Mutating a nanobody against a CheC domain protein

The target is a CheC domain protein from Leptospiraceae.

Target sequence: MKAEYVNPFLQAASLVFNQLLQVDLIRGKTVVKNSLAPGQEIAIYIDVTGPVNGRVIYSMTSDGARKIFEKLGGTPESFDQEYRDVLGEIANMITGNALNIFLSRNEFLDVSVPVVVDTRTTPFPAKNDTTLGLNMYSPLGMIDINISLREAA

Starting nanobody, numbered sequentially along the chain: QVQLVESGGGLVQAGGSLRLSCAASGRIFSFLSMGWFRQAPGKEREFVAAIRGGDDDTYYADSVKGRFTISRDNAKNTVYLQMNSLKPEDTAVYYCAAVLGLKPVLSVEDAFYWGQGTQVTVSS

Co-folded model of the target and the binder:
Amino acid sequence: MKAEYVNPFLQAASLVFNQLLQVDLIRGKTVVKNSLAPGQEIAIYIDVTGPVNGRVIYSMTSDGARKIFEKLGGTPESFDQEYRDVLGEIANMITGNALNIFLSRNEFLDVSVPVVVDTRTTPFPAKNDTTLGLNMYSPLGMIDINISLREAA
Amino acid sequence: QVQLVESGGGLVQAGGSLRLSCAASGRIFSFLSMGWFRQAPGKEREFVAAIRGGDDDTYYADSVKGRFTISRDNAKNTVYLQMNSLKPEDTAVYYCAAVLGLKPVLSVEDAFYWGQGTQVTVSS
Repeated sequence: MKAEYVNPFLQAASLVFNQLLQVDLIRGKTVVKNSLAPGQEIAIYIDVTGPVNGRVIYSMTSDGARKIFEKLGGTPESFDQEYRDVLGEIANMITGNALNIFLSRNEFLDVSVPVVVDTRTTPFPAKNDTTLGLNMYSPLGMIDINISLREAA
Repeated sequence: QVQLVESGGGLVQAGGSLRLSCAASGRIFSFLSMGWFRQAPGKEREFVAAIRGGDDDTYYADSVKGRFTISRDNAKNTVYLQMNSLKPEDTAVYYCAAVLGLKPVLSVEDAFYWGQGTQVTVSS
């Protein structure tokens, strides 16, 4: 797990939030820990394989998820049916932008379909892995990003 | 992972009509603000029309207002550009563009996703 992932993920998240939501993200804590798990109620994970392997987890509160969803044109009545697809696409955009910085030309990165979990009702598949945790704040709430990525041998 | 694919381009005589389609992949189509841009040879890509996510409000460049109509079909994940009273100066590659959210796509910088384009040629 390398500290070099800190700035690319911070920059990608800031870009996506600014472009899509017209809000700025403010950098919070950065930590290294031994558990790859979400820090908040609504979690999105993406698995990465190729020159880089591992998992990235984005999480937010339920209130934060609703604010983001409604900022993008969602209605309160449709949240339960539609938020997973919308938040999953945001996670895709952040992950793709962050990881493109590390790819040389002619490298392929295989990125899973995002999986959205409401950890209040569904157990999250946590792992014991060295993890880089990033916190970022906005008027829509805090986003934490938990990263366990390694270069392929 | 939104992908945009344009179709419906071709050769048409001046005064004629053509309908362009832009199919979007994925399940977030109704959250996309989408638009059409065009690029004639040797010129910069320019705004043509847009339809906003959420309320489907529409926007048109002055040069096409009254002749072109943008519309959306959420069941087919498709945006249309109906082009009537075509002029030779409408000849260009037409590109579909999109962004997630409620900000209309009125300039190239507003777009996050682009299609590959479809050629429209209007003969005299």

All structures and outcomes here are computed predictions, not measurements, and real binding may differ.

1. Q: State how S30N, in the binder's CDR1, alters the interaction with the target. A: The predicted interaction is enhanced, and S30N is carried forward. S30 only grazes target E82, and N30 has no steady partner, so local contacts do not explain the gain. Elsewhere, the backbones of binder E109 and D110 gain hydrogen bonds to target Q19, and binder Y113 settles against target E89. The benefit may therefore be indirect.

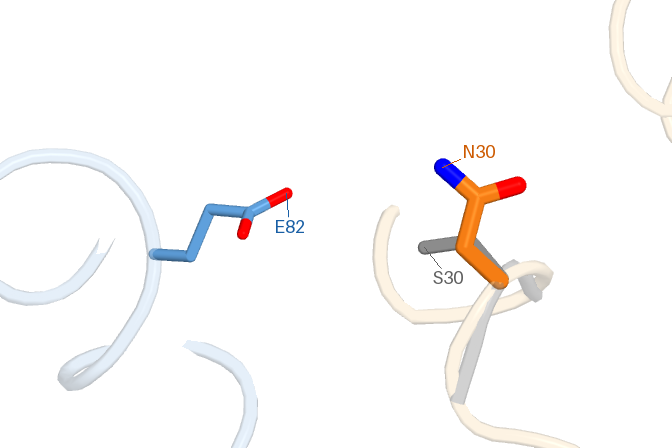
S30N near target E82, with the old side chain in gray, the new one in orange and the target in blue. Dashes in these pictures mark polar contacts in a single prediction; the text goes by what most predictions agree on, which may be fewer bonds.

2. Q: Characterise the effect of G54R, in CDR2, on binding. A: Favourable: predicted binding improves, and G54R is kept alongside S30N. Glycine has no lasting contact with the target. Arginine lies against target G73, hydrogen-bonds to its backbone and forms a salt bridge with target E82. Its long, positively charged side chain probably helps by reaching both a loop backbone and an acidic helix residue.

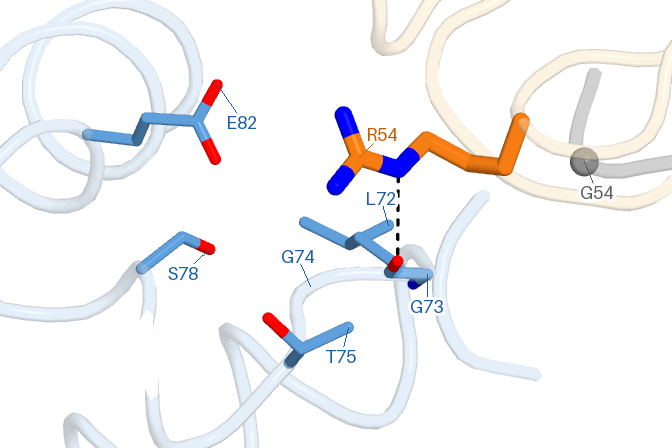
G54R with target L72, G73, G74, T75, S78 and E82.

3. Q: Suppose R27W+F31V, both in CDR1, were present. Would the nanobody be predicted to become a poorer binder? A: Yes, a far poorer one is predicted, and neither mutation is kept. In the best design so far, R27 forms a salt bridge with target D85, while F31 rests against target F69, G74, E82 and V86. The variant cannot be placed reliably on the target, so its contacts are unknown. Tryptophan may be too bulky, valine too small to replace the ring, or both.

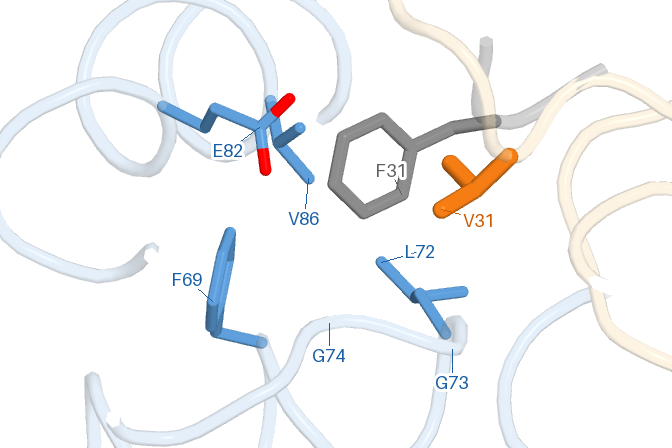
F31V overlaid on the earlier design's pose, with target F69, G74, E82 and V86.

4. Q: Describe how the CDR3 variant F112D binds compared with the best design so far. A: It is predicted to bind much more weakly, so F112 stays. The phenylalanine ring lies against target Q19, L20 and M93, whereas aspartate only brushes M93. A short, charged side chain is probably unable to cover this largely nonpolar patch, and it is costly to strip of water.

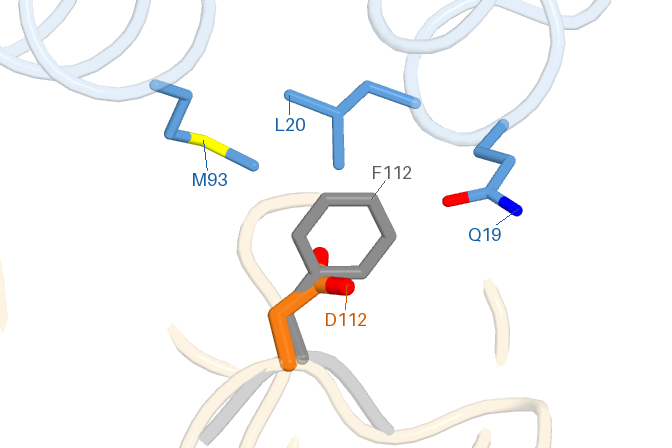
F112D with target Q19, L20 and M93.

5. Q: Is R27Y+F112Y, in CDR1 and CDR3, expected to bind less well than the best design so far? A: Yes, much weaker binding is predicted, and the pair is dropped. Beforehand, R27 pairs with target D85 and F112 covers target Q19, L20 and M93. Afterwards, no dependable binding arrangement emerges. One mutation trades a flexible cation for a ring and the other adds a hydroxyl at a nonpolar patch, but this variant cannot separate their effects.

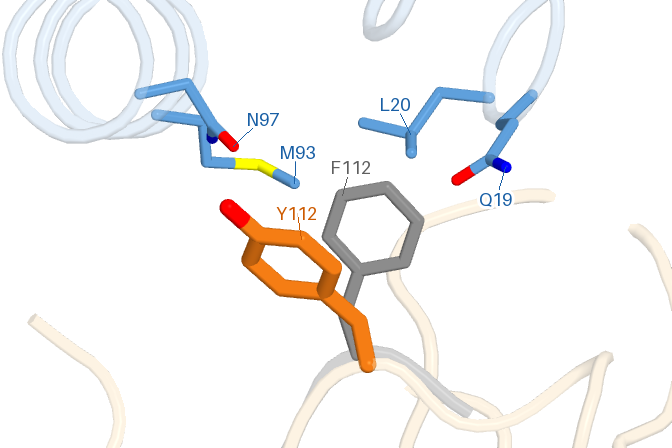
F112Y overlaid on the earlier design's pose, with target Q19, L20, M93 and N97.

6. Q: State how F31Y, in CDR1, alters the interaction. A: The modelled interaction is about as strong as before, and F31 is retained. Tyrosine preserves the contacts with target F69, G74, E82 and V86, also touches G73, and hydrogen-bonds to E82. The shared aromatic ring seems to be what matters. The extra hydrogen bond may only repay the cost of taking the hydroxyl out of water.

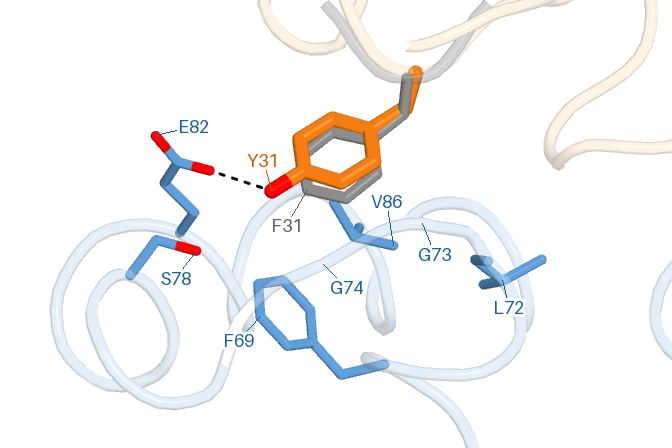
F31Y with target F69, G73, G74, E82 and V86.

7. Q: Characterise the effect of I28T, in CDR1, on binding. A: Neutral: predicted binding is essentially unaltered, and I28 stays. Isoleucine sits against target D85, V86 and E89. Threonine keeps D85 and E89 but gives up V86, and binder L100 loses touch with target L72. Both side chains are compact and branch close to the backbone, which suggests that shape matters more here than being wholly nonpolar.

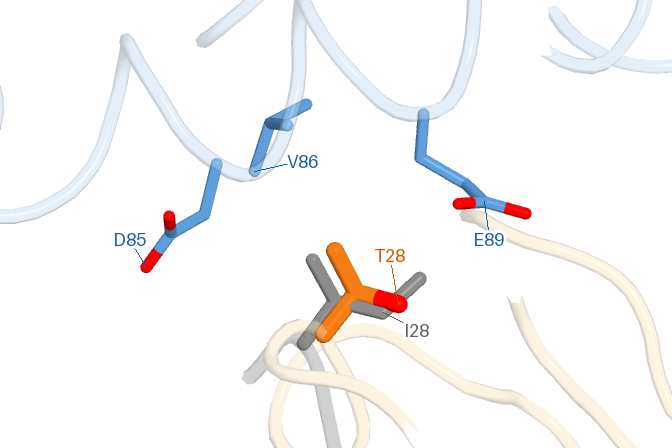
I28T with target D85, V86 and E89.

8. Q: Suppose R54F were present in CDR2. Would the nanobody be predicted to become a poorer binder? A: Yes, it is expected to be far poorer, so R54 remains. Arginine supplies a hydrogen bond to the backbone of target G73 and a salt bridge to target E82. A phenylalanine side chain can form neither, and the variant's position on the target is uncertain. Since arginine outperforms both glycine and phenylalanine, this site appears to reward charge and hydrogen bonding more than size alone.

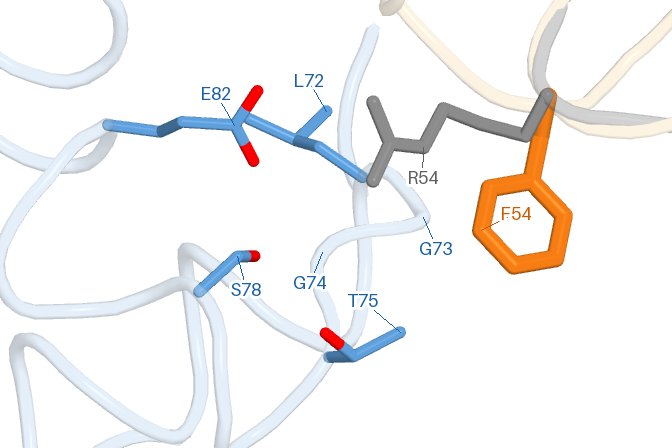
R54F overlaid on the earlier design's pose, with target G73, G74, T75, S78 and E82.

9. Q: Describe how R27K+Y113F, in CDR1 and CDR3, binds compared with the best design so far. A: It is computed to bind more weakly and is set aside. Lysine still touches target D85 but lacks arginine's salt bridge. Without its hydroxyl, binder residue 113 loses the hydrogen bond to target E89 and leans on target M93 instead. That lost hydrogen bond is a plausible cause, although neither mutation is isolated here.

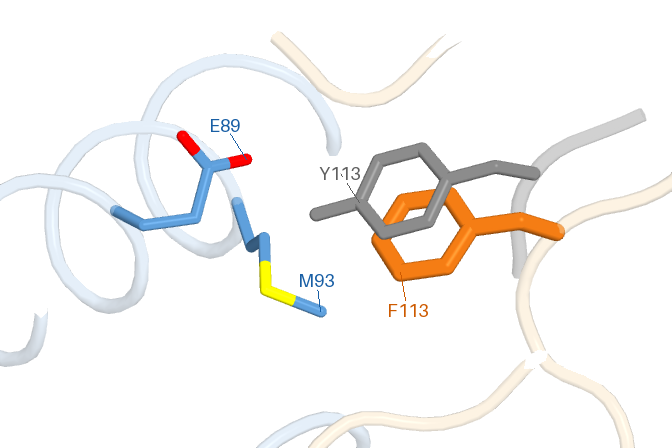
Y113F with target E89 and M93.

10. Q: Is the CDR1 variant I28Y expected to bind less well than the best design so far? A: Yes, far weaker binding is predicted, and I28 is retained. Isoleucine fits against the target helix at D85, V86 and E89, while the tyrosine variant yields no trustworthy model of the complex. Given that threonine is tolerated, the likely problem is a large ring with too little room beside the helix.

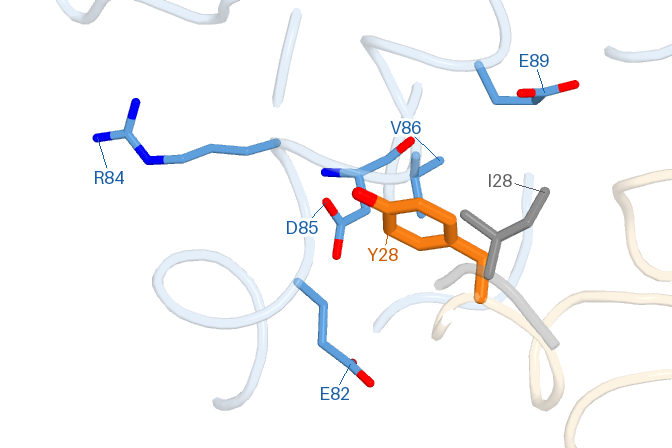
I28Y overlaid on the earlier design's pose, with target E82, R84, D85, V86 and E89.

11. Q: State how I28M+F31L, both in CDR1, alters the interaction. A: The predicted interaction is greatly diminished, and neither mutation is adopted. Methionine keeps isoleucine's contacts with target D85, V86 and E89. Leucine, however, meets only target G73, where phenylalanine reaches F69, G74, E82 and V86. Binder R54 also stops resting on target G73, and binder F112 parts from target L20. The contacts point to the missing ring at position 31, but methionine may contribute.

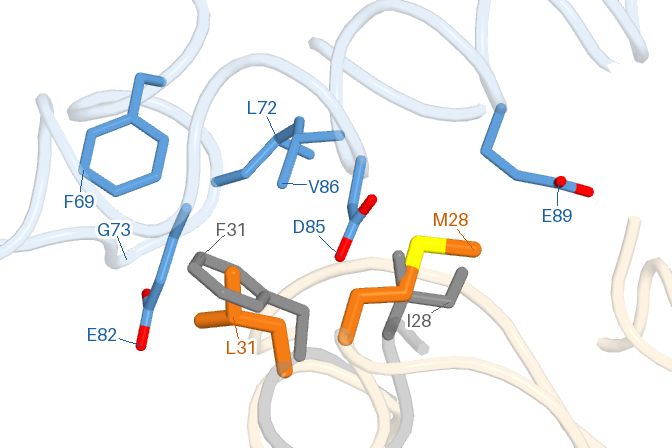
I28M+F31L with target F69, G73, E82, D85, V86 and E89.

12. Q: Characterise the effect of R27S, in CDR1, on binding. A: Neutral: computed binding is about the same, and R27 stays. Serine remains in contact with target D85 and replaces the salt bridge with a hydrogen bond. A positive charge thus seems dispensable here if a small polar group can engage the aspartate. This makes Y113F the likelier cause of the loss in variant 9, without proving it.

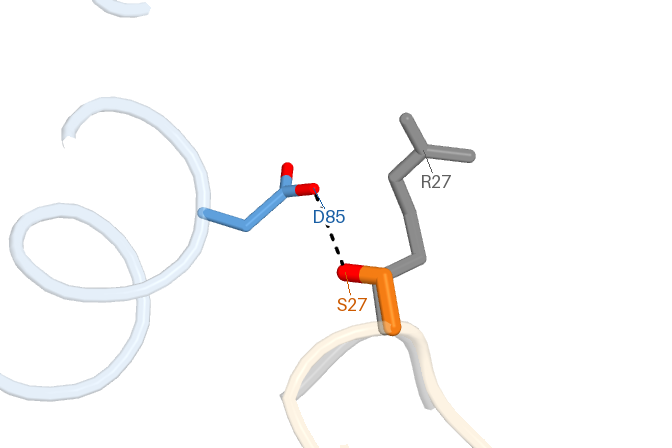
R27S with target D85.

13. Q: Suppose L102F+Y113M, both in CDR3, were present. Would the nanobody be expected to become a poorer binder? A: Yes, a much poorer one is predicted, and both mutations are discarded. L102 nestles against target L72 and G73, whereas phenylalanine only skims K71, L72 and G73. Methionine loses tyrosine's hydrogen bond to target E89 and hardly reaches target M93. Both sites loosen, so either or both could account for the result.

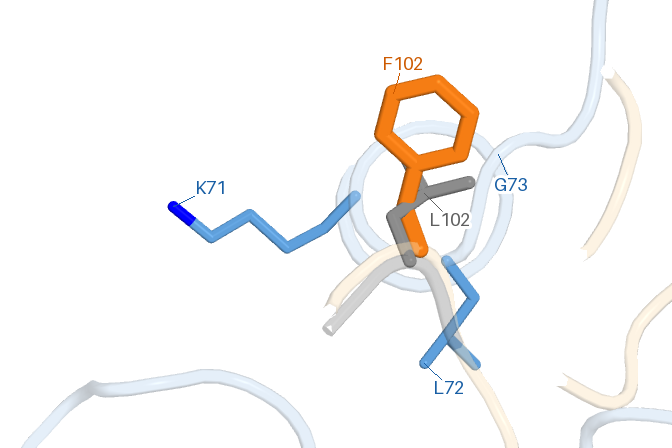
L102F with target K71, L72 and G73.

14. Q: Describe how the CDR3 variant V99I+L100M binds compared with the best design so far. A: It is predicted to bind more tightly, and both mutations join S30N and G54R. V99 makes only glancing contact with target L20, while the larger isoleucine rests on Q19 and L20. Methionine keeps leucine's contacts with target L20 and L72 and extends to V86, E89 and I90. Together they probably fill the largely nonpolar surface between the target's helices more completely, though neither can be credited alone.

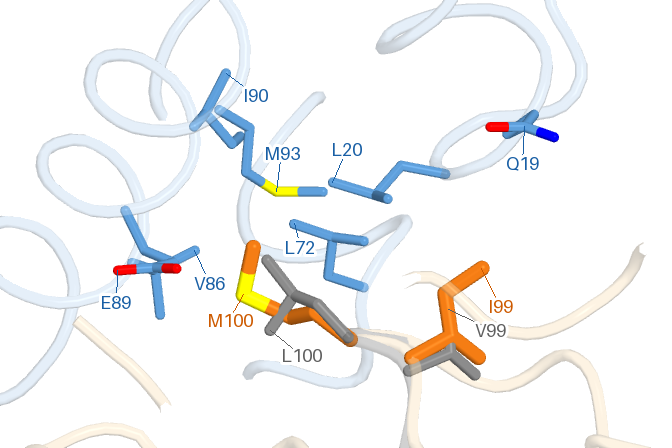
V99I+L100M with target Q19, L20, L72, V86, E89 and I90.

15. Q: Is the CDR1 variant R27Y expected to bind less well than the best design so far? A: Yes, much weaker binding is predicted, so R27 is kept. Tyrosine still lies against target D85, but the salt bridge is gone. Because serine is tolerated, lost charge alone is an unlikely explanation; more probably, the ring adds bulk while making no polar bond to D85. R27Y could therefore account for the loss in variant 5, leaving the effect of F112Y unknown.

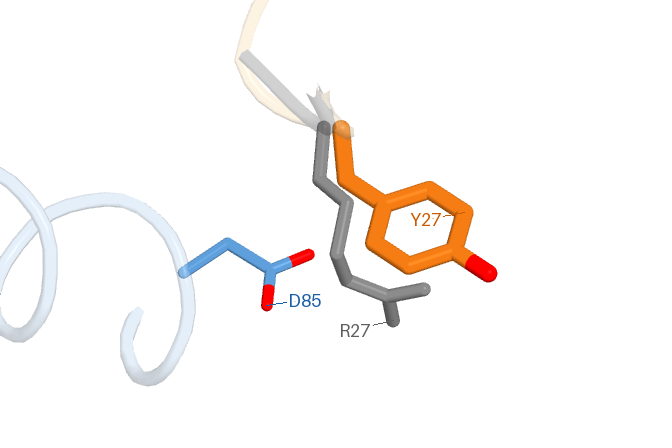
R27Y with target D85.

The best design overall is variant 14, which carries S30N+G54R+V99I+L100M. It is predicted to bind far better than the starting nanobody, and its interface is modelled with confidence.

Final sequence: QVQLVESGGGLVQAGGSLRLSCAASGRIFNFLSMGWFRQAPGKEREFVAAIRGRDDDTYYADSVKGRFTISRDNAKNTVYLQMNSLKPEDTAVYYCAAIMGLKPVLSVEDAFYWGQGTQVTVSS

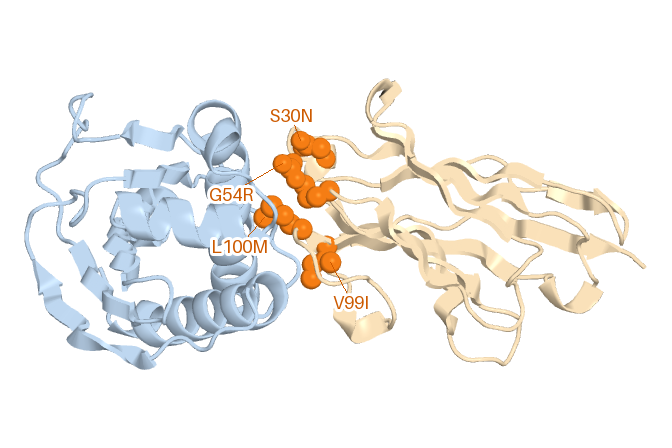
The whole final complex, with the target in pale blue, the binder in pale orange and the side chains that differ from the start as orange spheres.

Against this target, the predictions favour a binder that combines nonpolar packing with polar partners for the acidic residues E82, D85 and E89. In CDR3, they favour isoleucine at binder position 99 together with methionine at 100, plus phenylalanine at 112, which between them cover the surface around target L20, L72, V86, I90 and M93. In CDR1, they favour an aromatic ring at 31, either phenylalanine or tyrosine, and a compact side chain at 28, either isoleucine or threonine.

For the polar contacts, they favour arginine at binder position 54, reaching target G73 and E82, and arginine or serine at 27, facing target D85. Asparagine is preferred to serine at binder position 30 and hydrogen-bonds to target E82 in the final model, although that bond is absent when it is first introduced. Binder Y113, bonded to target E89, and binder L102, beside target G73, seem worth keeping, though each is changed only as part of a pair.

The predictions disfavour large rings at binder positions 27 and 28, phenylalanine at 54, aspartate at 112 and, less certainly, smaller aliphatic side chains at 31.